A nanobody against the bacterial UPF0251 protein SAMN04487824_12715

Target sequence: MAGRKEKPRRVGIVPEYVSFSPGGLDAPRERRVQLTLDELEAIRLIDLEGLDQHQAAERMCVARATVAAVYARARHDIADALVNGKKIAIGGGSVTLAPLATRATPWPHKLEKNMTRIAVTHEDGNVFQHFGRTQSFKLYDVEDGKVVTSQVVGAGGVSHGALAGLLAENGVDVLICGGLGGGALAALQRAGVRVYGGAQGPADDAVASYLAGSMQQTDEASCDHHGHHEGGCGHGGCGH

Starting nanobody sequence: EVQLVESGGGLVQAGGSLRLSCVASGIDIYNYPMAWYRQPPGNERDWVATIFLDRIKYADSVKGRFTVSRDNAKNTLYLQMNSLEPEDTATYYCWDEFFEIWGQGTLVTVSS

Predicted complex (target, then binder):
Amino acid sequence: MAGRKEKPRRVGIVPEYVSFSPGGLDAPRERRVQLTLDELEAIRLIDLEGLDQHQAAERMCVARATVAAVYARARHDIADALVNGKKIAIGGGSVTLAPLATRATPWPHKLEKNMTRIAVTHEDGNVFQHFGRTQSFKLYDVEDGKVVTSQVVGAGGVSHGALAGLLAENGVDVLICGGLGGGALAALQRAGVRVYGGAQGPADDAVASYLAGSMQQTDEASCDHHGHHEGGCGHGGCGH
Amino acid sequence: EVQLVESGGGLVQAGGSLRLSCVASGIDIYNYPMAWYRQPPGNERDWVATIFLDRIKYADSVKGRFTVSRDNAKNTLYLQMNSLEPEDTATYYCWDEFFEIWGQGTLVTVSS
């Protein structure tokens, strides 16, 4: 007998691609399997990242037996799609997104190299005030003064000393932030990232101010306390 | 079973604004990739924007003018359209990529 409400499973990715179709021979058609977001997460944690089912259950905030069942369904449906030439469609499931600091969010490619990519240190829609402790960025790809795309990305668990490199490797041209230390500013400048500090409030408004020409570039470090105390998102434990 | 119902279309002058709604039933719109498309008179449907979980993407033609949002409690997807131009005239459709289901559409006419 069914009807029992499923406990939400924590997932650590927003998939970029949600449809996979057979490409061989003519005539694959309309048959498909559903891969729910929690099923995708189980495959990702166990088969791609190499965790065992206990570790995956901790990440997903559910019992190991639940992970075993989810994982068995996922493997069966993927095998069915591969063997029988079915489309894999990704969506659904009883899920919650993991905190941004713990998400494996792929950083998108710039659509065109002449676009300006703006990164904002980000927490819950607002500019996060400490660059070295930010757990996410909101990216804005801009063409002709207009935002083309925006997406929140995780900082990937990198150390605060590696954040400048992360931004540069991902084509970020402009950083908007609250405060940052002199070491971070120097690293960003070496990486060719223009820095606009002192921002507060909604991230979207900060970007609008930048695009309107209302922000001044930061050439000297603002205050950043020298404590090594990490931010509030220290671990991704299950809150239930 | 999955049903999408658009509303909010109408006649608006160039430079004006309009907000479209898409009420979904039979799915939780947060967990499925949702999109807005539009079909100008006599033309094919064009992609406008996509939303999935916390990720949003826009077509070049609407960037900076249109904003997608949703209200999960009402299971409703929104399209806020600002700085409307006559070429924005179209029937606007809500689309669920997973179920491949269209709404019935809502007509937007932008006069000069």

The site combines target loops around V14–V18 and G91–G93 with neighbouring strands and the helix residue L37. The binder's CDR1 loop lies against the glycines. Its CDR2 covers a hydrophobic patch flanked by target E16 and R103, while CDR3 meets the strands bearing target R32, Q34, K87 and A89. Numbering runs sequentially along each chain and follows no antibody scheme.

All structures and changes in binding are computed predictions, unconfirmed by measurement. Each mutant carries one or more swaps in the binder and is compared with its parent, the best design so far, called the incumbent.

Mutant 1. Put simply, Y32→E is predicted to make the binder stick less tightly. The tyrosine rests against target G91 and G92, whereas glutamate only grazes G92. Glycines leave their backbone exposed to a flat ring, and a flexible, charged side chain is probably a poor substitute. The starting design remains the incumbent.

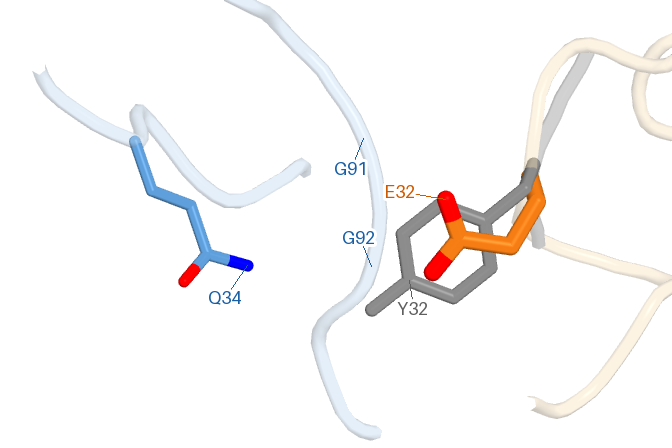
Y32→E beside target Q34, G91 and G92, with the old side chain gray, the new one orange and target residues blue. These views use one predicted model apiece and draw its polar contacts as dashes; the discussion ignores those that don't recur across predictions.

Mutant 2. With R55→I introduced, predicted affinity falls. Arginine forms a salt bridge with target E16, hydrogen-bonds to the backbone of target P15 and touches target V14 and Q151. Isoleucine keeps only the V14 contact, so the lost polar interactions are the likely cost. The swap is dropped.

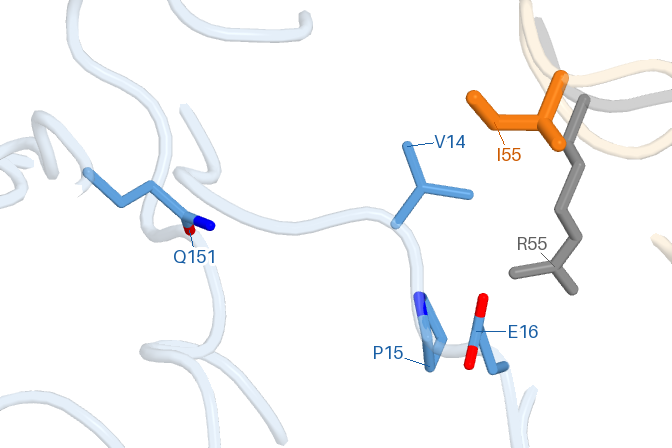
R55→I beside target V14, P15, E16 and Q151.

Mutant 3. It seems from the modelling that the mutant with N31→S and Y58→F binds more strongly than the incumbent. Serine keeps the backbone hydrogen bond to target G92 but lacks asparagine's bond to target G93. Binder position 58 loses a marginal contact with target V148. These contacts do not explain the gain, and neither swap can be credited alone. Both are carried forward.

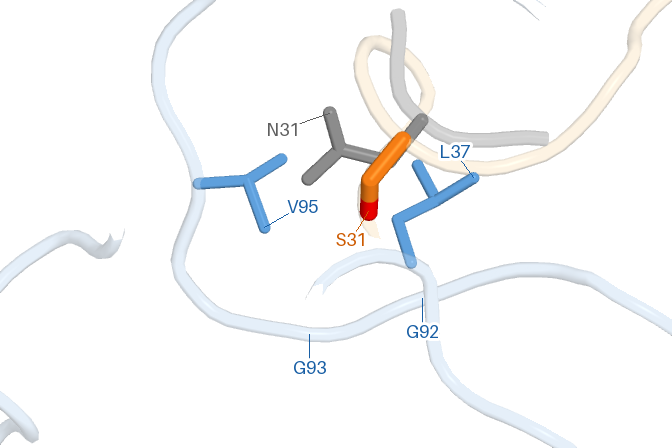
N31→S beside target L37, G92, G93 and V95.

Mutant 4. After S31→F and D54→I, binding is expected to be reduced. Phenylalanine reaches target L37 and V95, while isoleucine trades aspartate's salt bridge with target R103 and contact with L97 for a contact with target V14. The binder shifts, and its R55 loses the salt bridge to target E16. The new hydrophobic contacts may not repay two lost charge pairs. The incumbent stays.

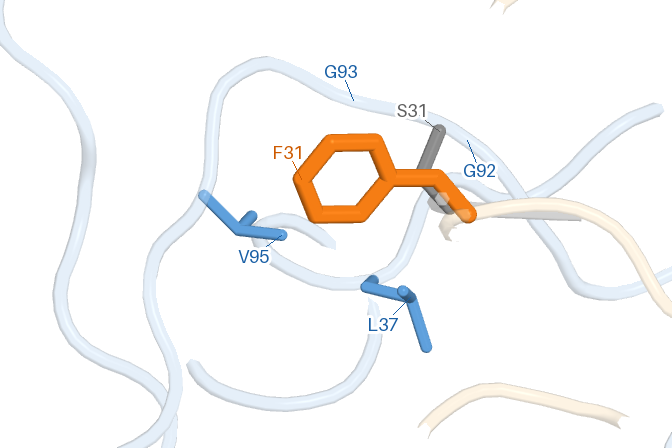
S31→F beside target L37, G92, G93 and V95.

Mutant 5. For S31→N with Y32→S, predicted affinity is severely compromised. Asparagine regains its bond to target G93. However, the incumbent's Y32 covers target G91 and G92 and hydrogen-bonds to target Q34, and serine makes no lasting contact in its place. The binder moves, and its R55 again loses the salt bridge. As in mutant 1, removing the ring is a plausible cause, though here it is not isolated. Neither swap is kept.

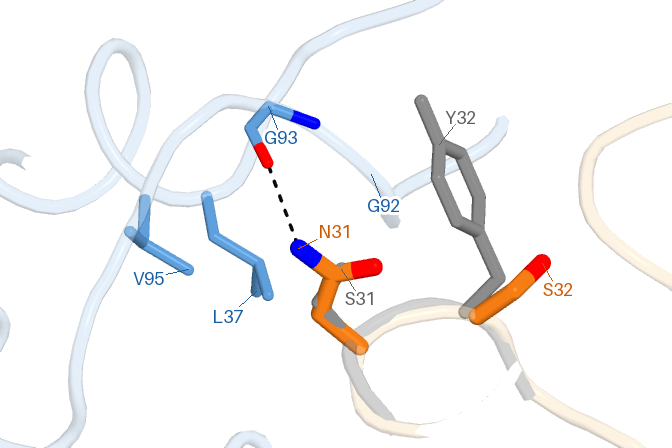
S31→N and Y32→S near target L37, G92, G93 and V95, with the old binder laid onto the new pose.

Mutant 6. In short, S31→T with F99→V is predicted to leave the binder sticking just as before. Threonine, with its extra methyl group, reaches target L37 and preserves the backbone bond to target G92. Either residue at binder position 99 merely brushes target R32, and binder F98 stops packing against that arginine. The incumbent is retained.

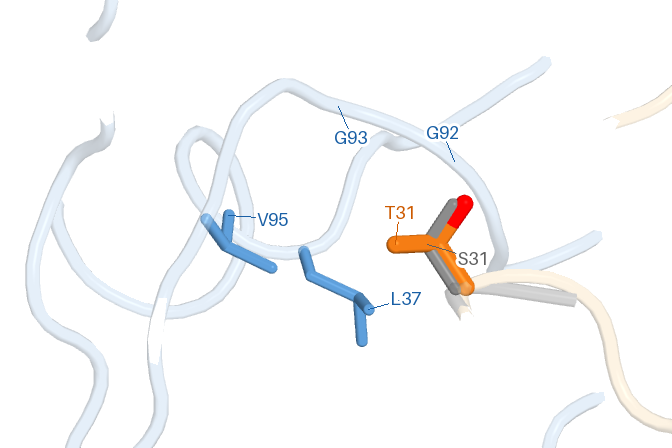
S31→T beside target L37, G92, G93 and V95.

Mutant 7. With S31→T and F98→V introduced, computed affinity rises. Threonine again meets target L37. Valine keeps contact with target Q34, A89 and G91 but lets go of R32 and I90, and binder E100 gains a salt bridge with target R32. The smaller side chain may make room for that pairing. Mutant 6 hints that threonine is not sufficient, although valine is untested alone. This mutant becomes the incumbent.

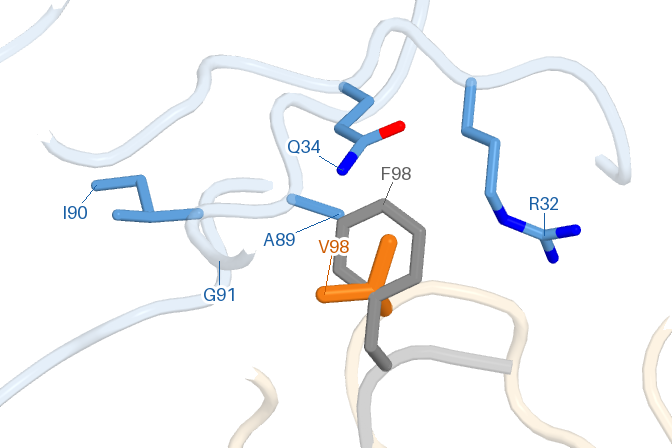
F98→V beside target R32, Q34, A89, I90 and G91.

Mutant 8. The mutant with Y32→H and V98→T appears, as modelled, to bind about as strongly as the incumbent. Histidine loses tyrosine's hydrogen bond to target Q34 and only skims the surface. Threonine adds a hydrogen bond to the backbone of target I90, and binder F99 settles against target Q34. Gains and losses may cancel, and neither swap is adopted.

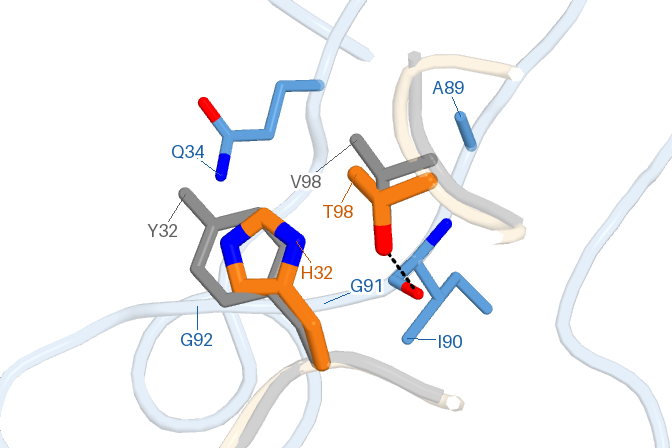
V98→T and Y32→H near target Q34, A89, I90, G91 and G92, with the old binder laid onto the new pose.

Mutant 9. After T31→N and F99→G, predicted binding is reduced. Asparagine exchanges the contact with target L37 for a hydrogen bond to target G93, and binder V98 and G99 gain backbone bonds to target R32. Extra hydrogen bonds thus need not help. Lost hydrophobic contact, or a CDR3 loosened by glycine, could outweigh them. The incumbent stands.

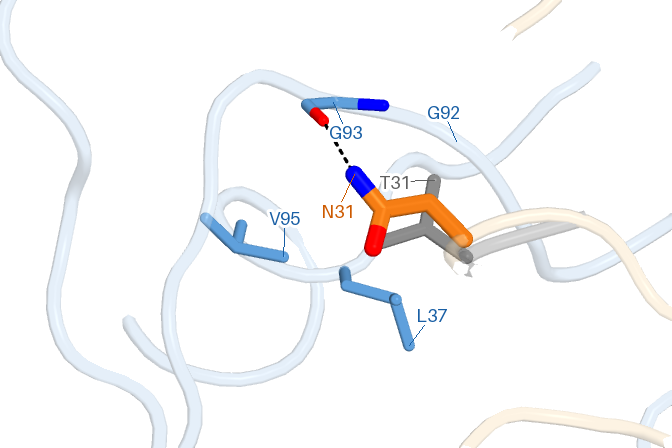
T31→N near target L37, G92, G93 and V95, with the old binder laid onto the new pose.

Mutant 10. For F52→L with R55→F, modelled affinity is unaltered. Leucine holds target V14, P15 and L37 but releases V18, while binder P33 gains contact with target I90. Phenylalanine at position 55 touches only target V14, giving up arginine's contact with E16 and hydrogen bond to P15. The pair could be two neutral swaps or two opposing ones, and it is not kept.

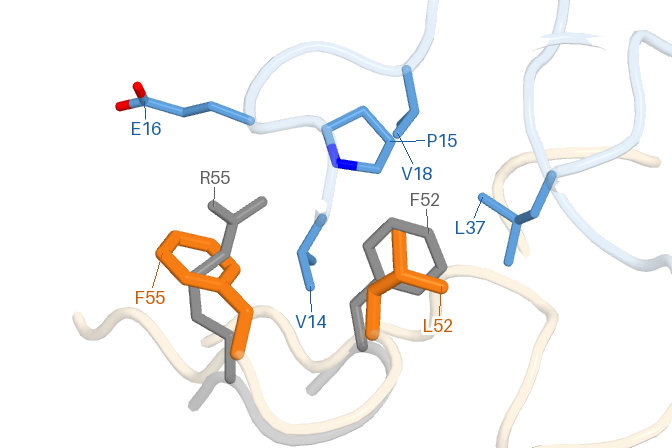
F52→L and R55→F beside target V14, P15, E16, V18 and L37.

Mutant 11. Put simply, Y32→W with F52→Y is predicted to loosen the binder's hold. Tryptophan spreads over target A89 through G92 but lacks the hydrogen bond to target Q34. Tyrosine at position 52 loses target V14 and L37. The binder shifts, drawing its V98 away from target Q34 and G91, which suggests that the added bulk fits poorly. Both swaps are dropped.

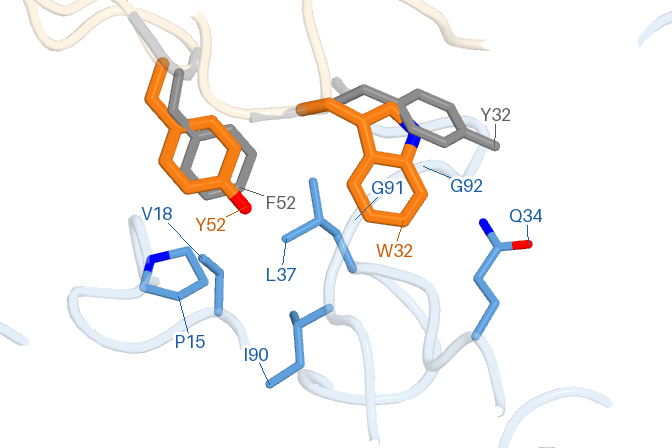
F52→Y and Y32→W beside target P15, V18, Q34, L37, I90, G91 and G92.

Mutant 12. With L53→V and K57→W introduced, expected affinity falls. The shorter valine still touches target V14 and L97 but no longer reaches L37. Tryptophan lies against target E16 without the charge that lets lysine form a salt bridge, and binder R55 loses its bond to target P15. Either swap could be responsible, and the incumbent stays.

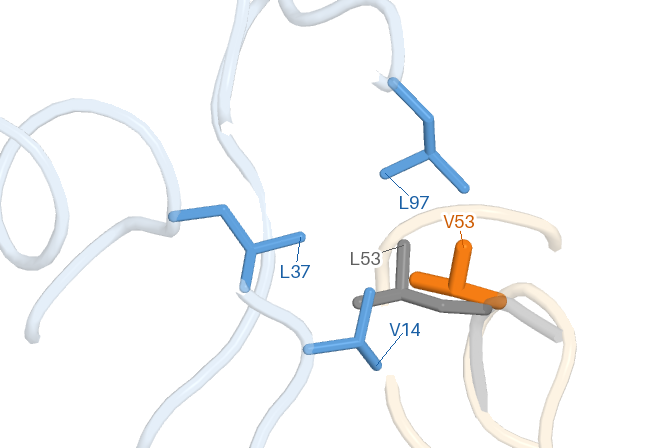
L53→V near target V14, L37 and L97, with the old binder laid onto the new pose.

Mutant 13. The R55→V mutant seems, by prediction, to bind about as strongly as the incumbent. Valine retains target V14 but loses the E16 contact and the bond to the P15 backbone. Unlike the arginine replaced in mutant 2, this one has no salt bridge to target E16, which may make it cheaper to remove. Arginine is retained.

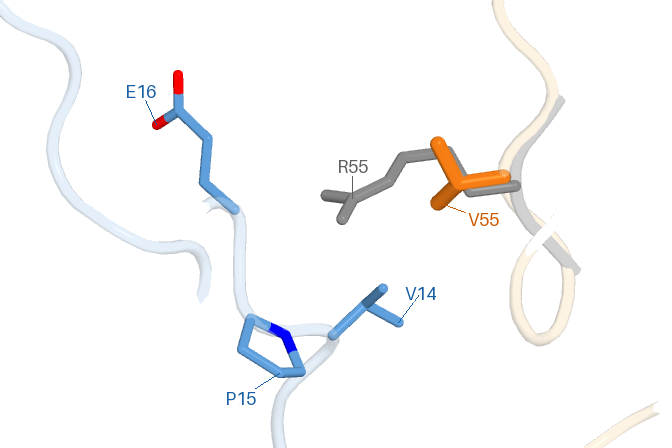
R55→V beside target V14, P15 and E16.

Mutant 14. After F52→L alone, predicted binding is improved. Leucine keeps target V14 and P15 and relinquishes V18 and L37, while binder P33 again reaches target I90. A smaller hydrophobic residue may let the neighbouring loop seat better. By inference, R55→F offsets this benefit in mutant 10. The leucine mutant becomes the incumbent.

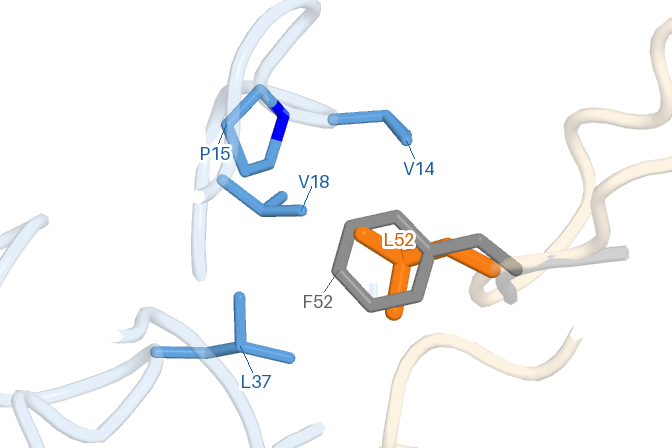
F52→L beside target V14, P15, V18 and L37.

Mutant 15. For T31→Y with P33→L, computed affinity is compromised. Tyrosine extends along target G93, S94 and V95, but leucine touches only target V18, where proline also meets I90 and G91. Losing proline's fit and backbone rigidity may outweigh the added surface, although the swaps are not tested separately. Neither is kept.

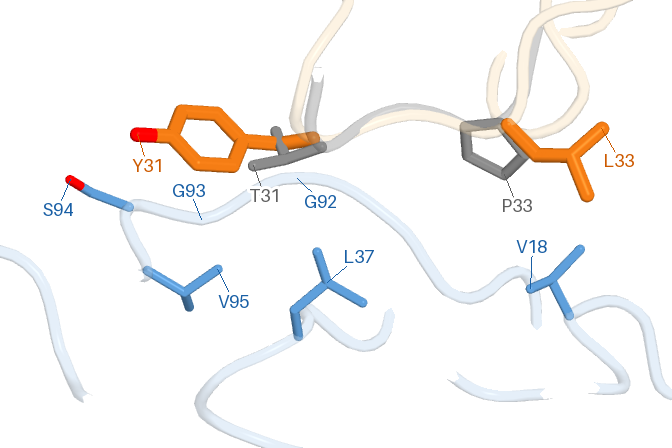
T31→Y and P33→L near target V18, L37 and G92 through V95, with the old binder laid onto the new pose.

Mutant 16. In short, R55→K is predicted to leave the binder sticking as tightly as before. In this incumbent, arginine once more forms a salt bridge with target E16 and also hydrogen-bonds to the backbone of target V14. Lysine keeps the bridge and the V14 packing without that hydrogen bond, suggesting that the charge matters more. The incumbent is unchanged.

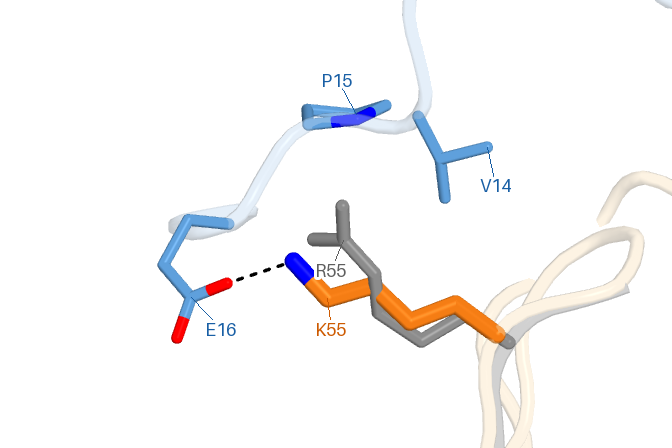
R55→K beside target V14, P15 and E16.

The best design is mutant 14, which differs from the start by N31→T, F52→L, Y58→F and F98→V. It is predicted to bind far better than the starting nanobody, and its interface is modelled with confidence.

Final sequence: EVQLVESGGGLVQAGGSLRLSCVASGIDIYTYPMAWYRQPPGNERDWVATILLDRIKFADSVKGRFTVSRDNAKNTLYLQMNSLEPEDTATYYCWDEVFEIWGQGTLVTVSS

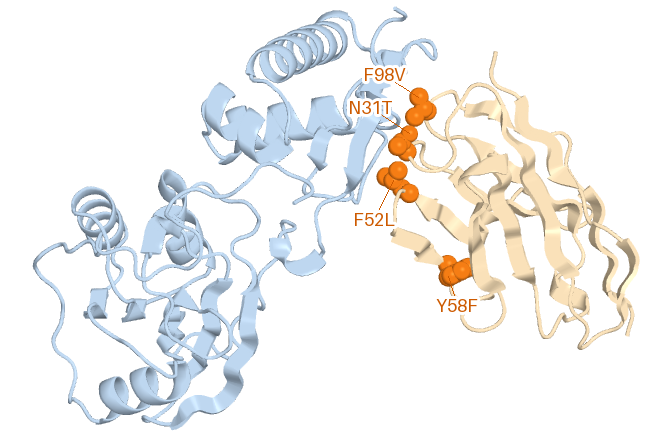
The whole final complex, with the target pale blue, the binder pale orange and the side chains that differ from the start as orange spheres.

Along the target's glycine loop, the predictions favor a compact residue at binder position 31, tyrosine at 32 and proline at 33. Binder T31 pairs its backbone with target G92 and reaches L37, Y32 combines a flat ring with a hydrogen bond to target Q34, and P33 fits against target V18, I90 and G91. At the hydrophobic patch they favor leucines at binder positions 52 and 53, and in CDR3 a modest side chain such as valine at 98.

Around this core, the favored design matches charges: binder D54 with target R103, binder K57 and either arginine or lysine at 55 with target E16, and binder E100 with target R32 and K87. The predictions argue against small or acidic residues at binder position 32 and against trading an existing salt bridge for hydrophobic contact. They also discourage larger aromatics at 31, 32 and 52, shortening L53 and replacing P33, though that evidence comes from paired swaps.